# A Nanobody Against the Helical Face of a Streptomyces Helix-Turn-Helix Protein

A histidine stood out among the leucines, isoleucines and alanines of the binding site, offering both a flat ring to pack against and nitrogens for hydrogen bonding. It lay on a helix of the target, a helix-turn-helix domain-containing protein from Streptomyces.

Target sequence: MSGGEERGDDMIEALNAAMSGVQDSDLPAPADRARIRKASGLNQDAFGKILKVSRLSISMWEQGKTEPSGHNRQEYIKALRHIADVRGIPWTLTDH

Starting nanobody: EVQLVESGGGLVRAGGSLRLSCAASLRSFWLFIRRVGWFRQDPGKEREFVAAILASSGRTSYPDSVKGRFTISKDNARNAVYLQMNNLKPEDTAVYYCAVNTLFSSPGEQYAYWGQGTQVTVSS

Backbone model:
């Protein structure tokens, strides 16, 4: 789909995420992504295996060199949110 | 890599009890486990479901062959799942495996990670 509209599958995915309580705008800054993953005790490779993405993808997202999209973005947010909730750690640090 | 490790197997006389344990090699892996199951298999036979527990609710499930004799439980503080096996019978002799799925498993995917297994032998 070119122009000003995403494919229908992307719209359906966004609606499903909102109904599950997950928002696309909820992804934290790259440094916070790394901090939250580290608090889980999982290295990038193990975290990637759970999310079914490569270690390189996790590394690039944590450096802010690329951004997750679509299904991967939603699962990534879900994982980080779950870790933050269970460990009681802030989603963002002060001043960020 | 995350591995599941079973322990507590061994030789026991019929009527006896054993308690199996299942732990993950990386403690934080437990954060994402949705369901833990126990399975058993003898050589030349099909793998048999034995017990399951949902991590979120603690709800358990058993087949009739072990219901009332086996109890699955979890200990969140120790990041461990147990299978208490009482009133053991020779028919319970098998290799016992723990298995898990995660928060991210597909609805049709039952278990993504499996342990190496522990032998339980029940003599008459």
């Amino acid at each position: 789909m070119s122009g000003g509209e995403e494919r229908g599958d992307d719209m359906i995915e966004a609606l499903n995420a909102a109904m599950s309580g997950v928002q696309d705008s909820d992804l934290p800054a790259p440094a916070d992504r790394a901090r939250i993953r580290k608090a889980s005790g999982l290295n990038q490779d193990a975290f990637g295996k759970i999310l079914k993405v490569s270690r390189l993808s996790i590394s690039m997202w944590e450096q802010g060199k690329t951004e997750p999209s679509g299904h991967n973005r939603q699962e990534y947010i879900k994982a980080l949110r779950h870790i933050a909730d269970v460990r009681g750690i802030p989603w963002t640090l002060t001043d960020h | 890599e995350v591995q599941l490790v079973e322990s507590g197997g061994g030789l026991v006389r019929a009527g006896g009890s054993l308690r199996l344990s299942c732990a993950a090699s990386l403690r934080s892996f437990w954060l994402f486990i949705r369901r833990v199951g126990w399975f058993r298999q003898d050589p030349g036979k099909e793998r048999e479901f034995v017990a399951a527990i949902l991590a979120s609710s603690g709800r358990t499930s058993y087949p009739d062959s072990v219901k009332g004799r086996f109890t699955i439980s979890k200990d969140n503080a120790r990041n461990a799942v147990y299978l208490q096996m009482n009133n053991l019978k020779p028919e319970d002799t098998a290799v016992y495996y723990c298995a898990v799925n995660t928060l991210f498993s597909s609805p049709g995917e039952q278990y993504a990670y499996w342990g190496q297994g522990t032998q339980v032998t029940v003599s008459s």

All structures and binding effects described here were predicted by computer, and none was measured at the bench. Residues are numbered sequentially along each chain, without an antibody numbering scheme.

In the starting model, the binder's CDR1 loop set Phe32 among target Leu42, Ala79, His82 and Ile83, and Phe29 against target Ile50. From CDR3, Leu103 met target Lys78 and His82, while Phe104 reached target Ile50, Leu51, Lys78 and Ala79. Each mutant was made from the current lead, the best design up to that point.

## CDR1 across the target helices

Ser28Gly + Leu31Ile, both in CDR1, came out ahead in the prediction and became the current lead. Ser28 had hydrogen-bonded to the backbone of target Ser40, whereas glycine only grazed target Leu42. Residue 31 traded target Ser40 and Arg87 for Ile83, keeping its contact with Val86 and its backbone hydrogen bond to His82. More hydrophobic packing or a freer backbone may have repaid the lost hydrogen bond, but the two effects were not separated.

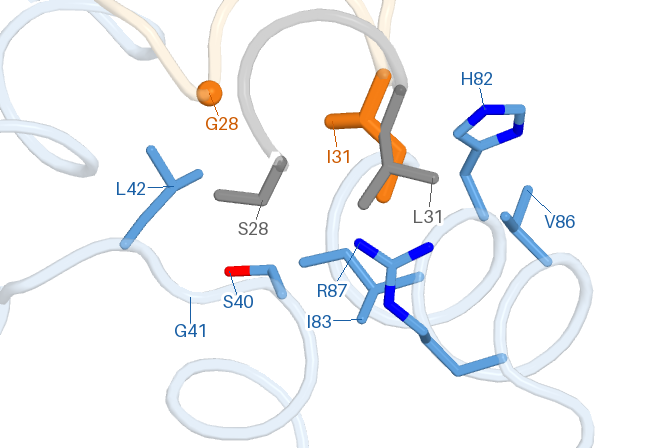
Ser28Gly + Leu31Ile near target Ser40, Leu42, His82, Ile83 and Val86, with old side chains gray, new ones orange and target residues blue. Each close-up shows one of several predicted models, with close polar atoms joined by dashes; some don't hold up in repeat predictions, and the text doesn't count them.

Phe29Ser lowered computed binding and was dropped. The phenyl ring had rested on target Ile50, which serine scarcely reached. Although binder Leu103 gained contact with target Lys78, a small polar group was probably poor cover for the isoleucine.

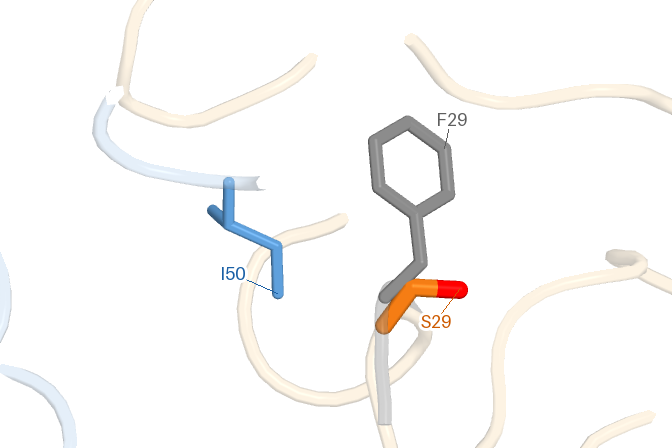
Phe29Ser beside target Ile50.

Ile31Leu + Phe32Leu + Pro107Leu brought a large predicted loss, and the mutant could not be placed reliably on the target. In the current lead, Phe32 touched target Leu42, Ile50, Ala79, His82 and Ile83, Ile31 packed alongside, and Pro107 in CDR3 had no lasting contact. Removing the ring that bridged the helices was a plausible cause, though not an isolated one.

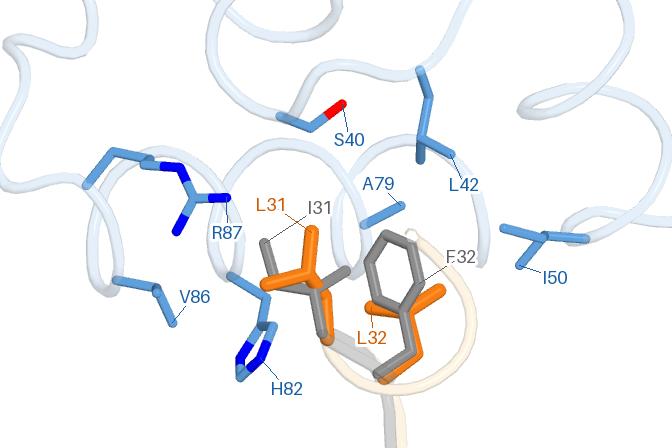
Ile31Leu and Phe32Leu, overlaid on the earlier pose, near target Leu42, Ile50, Ala79, His82 and Val86.

## Where the loops meet at His82

Ile31Met + Leu103Tyr made a poorer predicted binder and was set aside. Met31 retained the backbone hydrogen bond to target His82 but left Ile83 and Val86 for Ser40. Tyr103 lay against His82 as leucine had. The contacts thus pointed toward lost hydrophobic packing at position 31, without clearing the tyrosine.

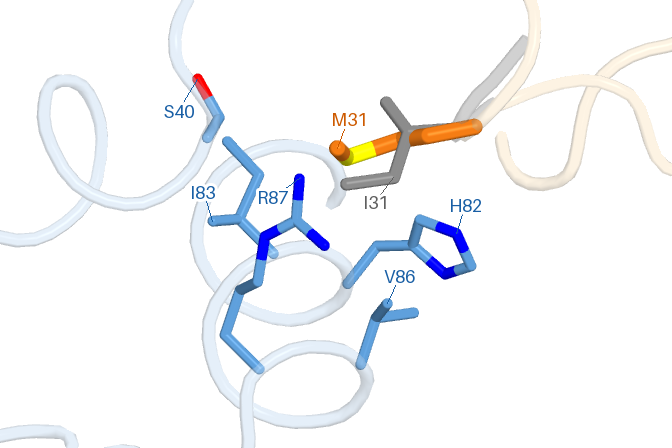
Ile31Met among target Ser40, His82, Ile83, Val86 and Arg87.

Leu103Ile was predicted to stabilize the complex and joined the current lead. Both isomers leaned on target His82, so the contacts did not explain the gain. Isoleucine branches closer to the backbone, which may have steadied CDR3 or improved the fit against the ring.

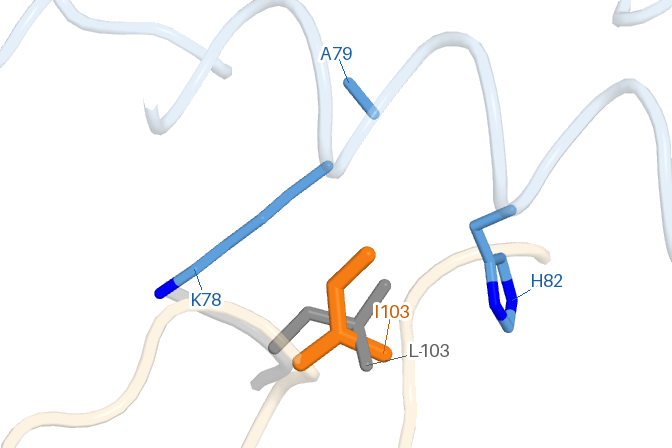
Leu103Ile beside target Lys78, Ala79 and His82.

## The surface around Leu51 and Ala79

With Gly28Ala + Phe104Ile, computed binding fell sharply. Ala28 settled against target Gly41 and Leu42. Residue 104 kept target Leu51 and Ala79 but exchanged Ile50 for the charged Glu75, and binder Ile31 lost target Ile83. Isoleucine may have lacked the reach of the ring, although the added methyl at position 28 could also have disturbed CDR1.

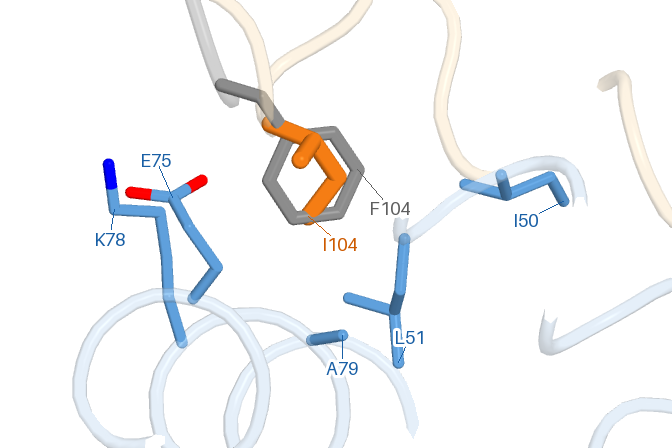
Phe104Ile among target Ile50, Leu51, Glu75, Lys78 and Ala79.

Leu26Arg + Phe32Met + Phe104Leu came out far behind in the prediction, with no dependable binding geometry. Leu26 in CDR1 had covered target Ala46 and Ile50, and both phenylalanines had shared Ile50 and Ala79. Adding a charge while removing both rings probably spoiled the match to this nonpolar surface. The current lead was unchanged.

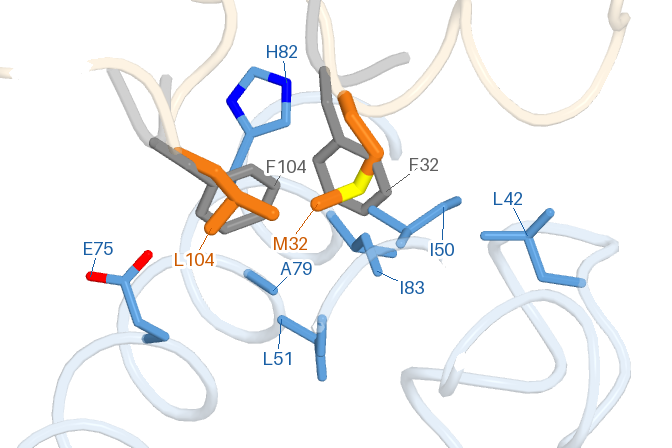
Phe32Met and Phe104Leu with target Leu42, Ile50, Leu51, Ala79, His82 and Ile83.

## The loop bases and the Ile50 flank

Asn101Asp, in CDR3, left computed binding about level and was not adopted. Neither the amide nor the carboxylate made steady contact with the target.

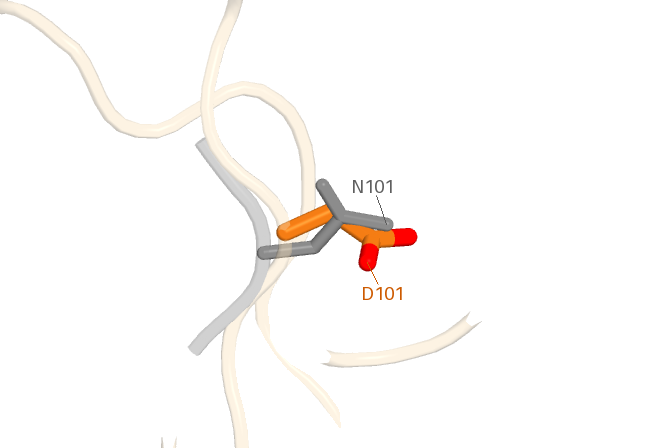
Asn101Asp, with no target residue near enough to be drawn.

Leu26Pro + Asn101Asp + Thr102Ser gave a predicted gain, and all three were carried forward. Pro26 covered target Ala46 and Ile50 as leucine had, while residues 101 and 102 stayed off the interface. The binder shifted, and its framework residue Val2 came against target Ile50. Proline may have helped by restricting the start of CDR1, but its share could not be separated from the others, of which only Asn101Asp had been tried alone.

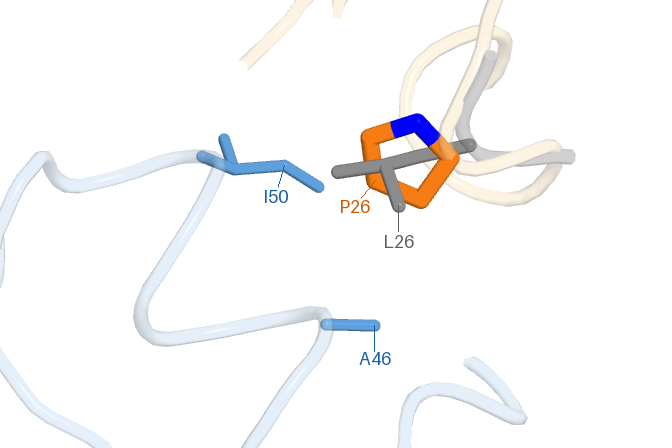
Leu26Pro near target Ala46 and Ile50, with the old binder overlaid on the new pose.

Gly28Tyr was predicted to destabilize the complex severely. Tyrosine packed against target Leu42 and Ile50, which glycine had merely brushed, but the binder moved: its Val2 lost Ile50, and its Pro26 lost Ala46 and Ile50. The bulky ring apparently made its own contacts at the expense of its neighbors.

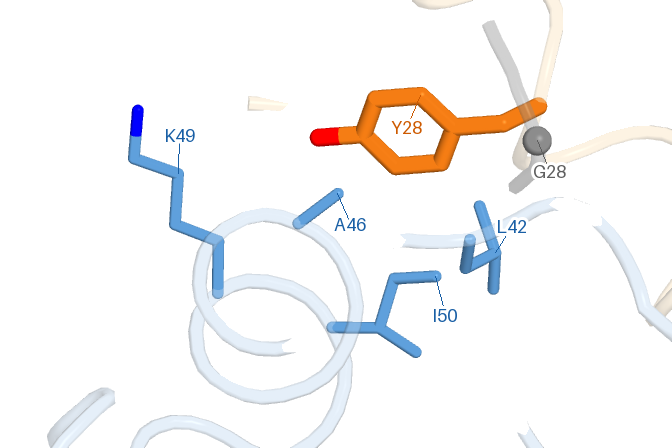
Gly28Tyr among target Leu42, Ala46, Lys49 and Ile50.

Phe32Tyr + Phe104Met was a much poorer predicted binder, for which no trustworthy pose emerged. The original rings had faced largely nonpolar target residues, including Ile50 and Ala79. Burying a hydroxyl there could be costly, as could replacing a rigid ring with a flexible chain, but neither explanation was tested separately.

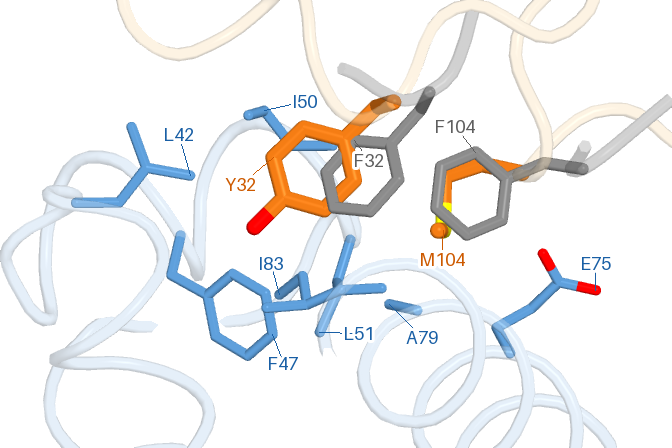
Phe32Tyr + Phe104Met with target Leu42, Phe47, Ile50, Leu51, Ala79 and Ile83.

## Facing the target's N-terminal segment

Arg59Asn, in CDR2, made little difference to predicted binding and was not kept. The pose shifted, but neither residue engaged the target consistently.

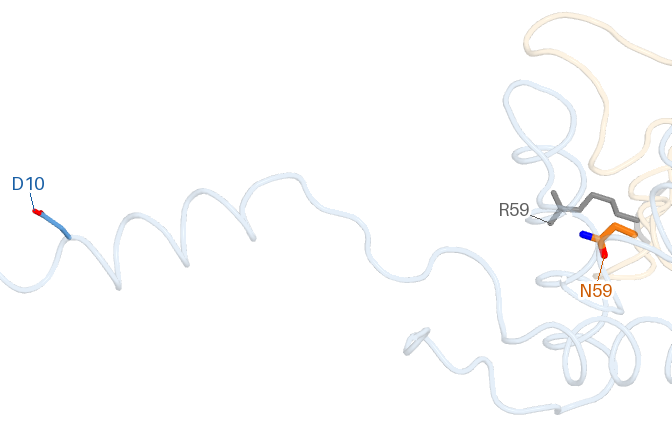
Arg59Asn with target Asp10.

Arg35Ser, in CDR1, came out about even in the prediction, so the current lead stood. Arginine had only skimmed target Glu5, and serine had no steady partner in the shifted pose. Any attraction between the opposite charges seemed to count for little.

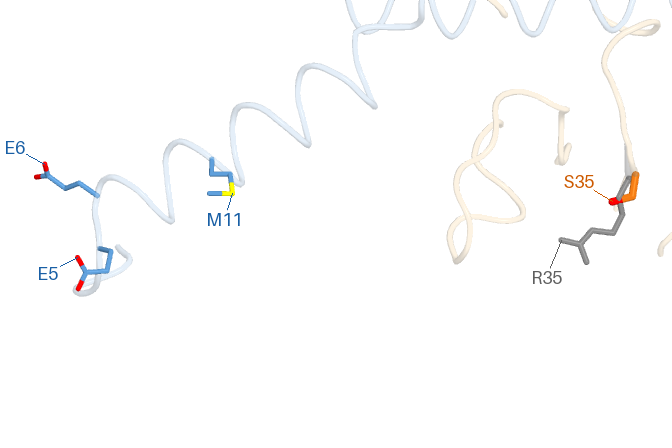
Arg35Ser with target Glu5, Glu6 and Met11.

## The aromatic cluster and its borders

Phe29Lys sent computed binding far down. Lysine gave up the ring's contact with target Ile50, and in the shifted pose binder Val2 and Pro26 also left that helix. New packing of binder Phe32 on target Phe47 and a backbone hydrogen bond from binder Ile33 to target His82 did not compensate. Together with Phe29Ser, this suggested a need for hydrophobic bulk at position 29.

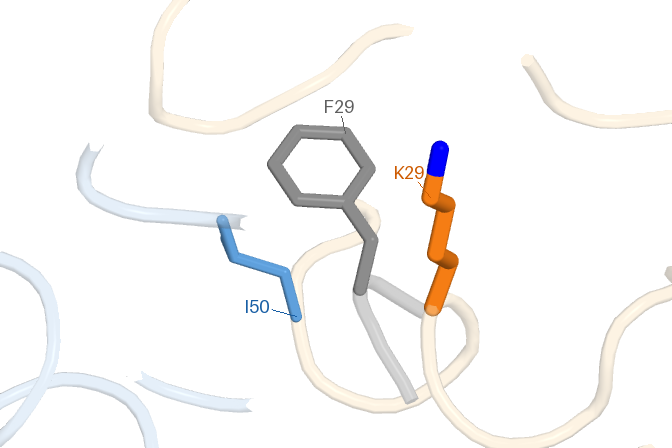
Phe29Lys beside target Ile50.

Gly28Arg + Phe32Lys + Phe104Tyr produced a heavy predicted loss and no credible pose. Charged groups now occupied positions that had faced target Leu42 and Ile50, and the ring that had covered Leu51 carried a hydroxyl. The cost of stripping water from these groups was a likely, though unproven, reason.

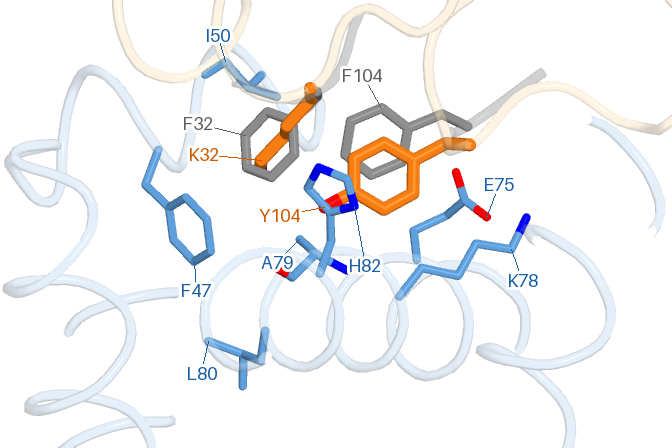
Phe32Lys and Phe104Tyr, overlaid on the earlier pose, near target Phe47, Ile50, Glu75, Ala79 and His82.

Gly28Ser + Trp30Gly + Pro107Leu fell far behind in the prediction. Ser28 pressed on target Leu42 and binder Ile31 gained target Ser40, but the pose changed and binder Val2 and Pro26 lost their hold on the Ile50 helix. Positions 30 and 107 had no steady target contact before or after, so any effect of theirs probably came through loop shape.

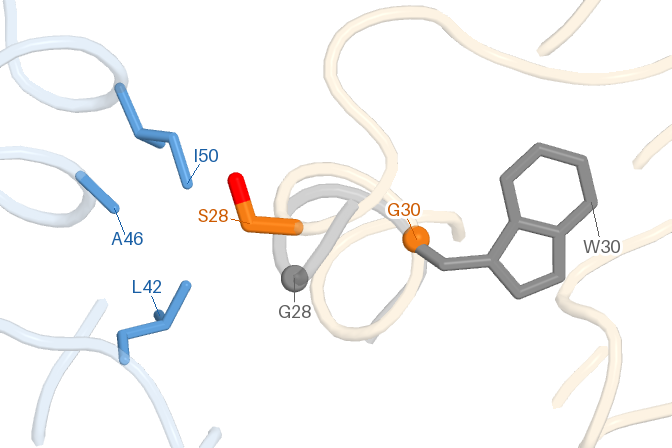
Gly28Ser and Trp30Gly near target Leu42, Ala46 and Ile50.

Gly28Ser + Asp101Asn + Ile103Leu, which restored three starting residues, was predicted to destabilize the complex greatly. Ser28 regained its hydrogen bond to the backbone of target Ser40 and met Leu42, while Leu103 touched target Lys78 as well as His82. However, the binder shifted and its Ile31 lost target Val86. The result agreed with the earlier gains involving Gly28 and Ile103, and showed that added contacts need not improve predicted binding.

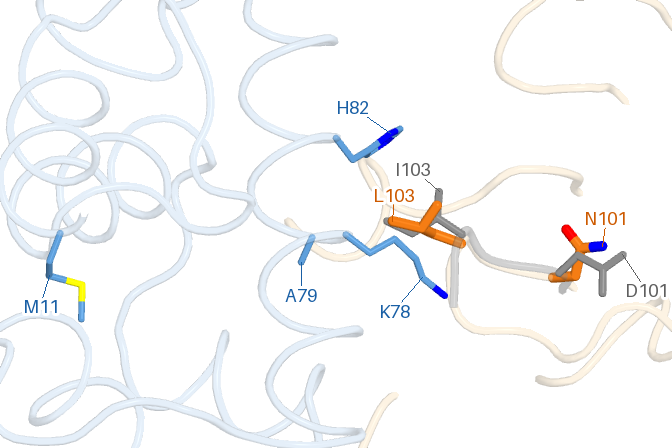
Asp101Asn and Ile103Leu with target Met11, Lys78, Ala79 and His82.

Pro26Ile left predicted binding essentially unchanged and was not retained. In a shifted pose, isoleucine kept target Ile50 and exchanged Ala46 for Lys49. Proline's ring therefore seemed replaceable by at least one other nonpolar side chain.

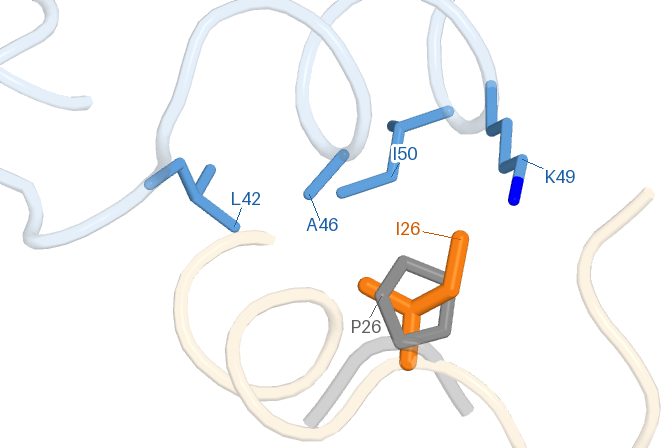
Pro26Ile near target Leu42, Ala46, Lys49 and Ile50.

## The interface as a whole

The best design carried Leu26Pro + Ser28Gly + Leu31Ile + Asn101Asp + Thr102Ser + Leu103Ile. It was a far better predicted binder than the starting nanobody, although its interface was modelled with only moderate confidence.

Final sequence: EVQLVESGGGLVRAGGSLRLSCAASPRGFWIFIRRVGWFRQDPGKEREFVAAILASSGRTSYPDSVKGRFTISKDNARNAVYLQMNNLKPEDTAVYYCAVDSIFSSPGEQYAYWGQGTQVTVSS

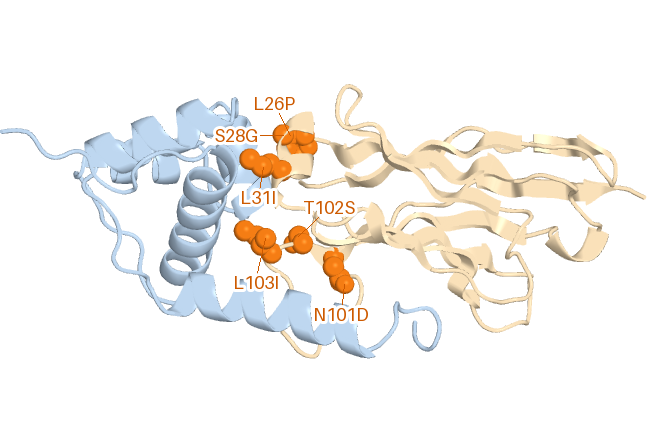
The final complex, with the target pale blue, the binder pale orange and side chains that differ from the start as orange spheres.

The predictions favored a binder that covered the target's helices with closely fitting nonpolar groups: Phe32 between Ile50 and His82, Phe104 over Ile50, Leu51 and Ala79, and Phe29 on Ile50. Of these rings, only Phe29 was tested alone. Around target His82, they favored isoleucine at binder position 103 and, less certainly, at 31, where the backbone supplied a hydrogen bond and the side chain reached target Ile83 and Val86. At the other edge, they favored glycine at binder position 28 and proline or isoleucine at 26, while single mutations at 35, 59 and 101 mattered little.

The predictions argued against replacing any of the three phenylalanines, bringing polar or charged groups onto the nonpolar patch, or adding a side chain at position 28, even one that made new contacts.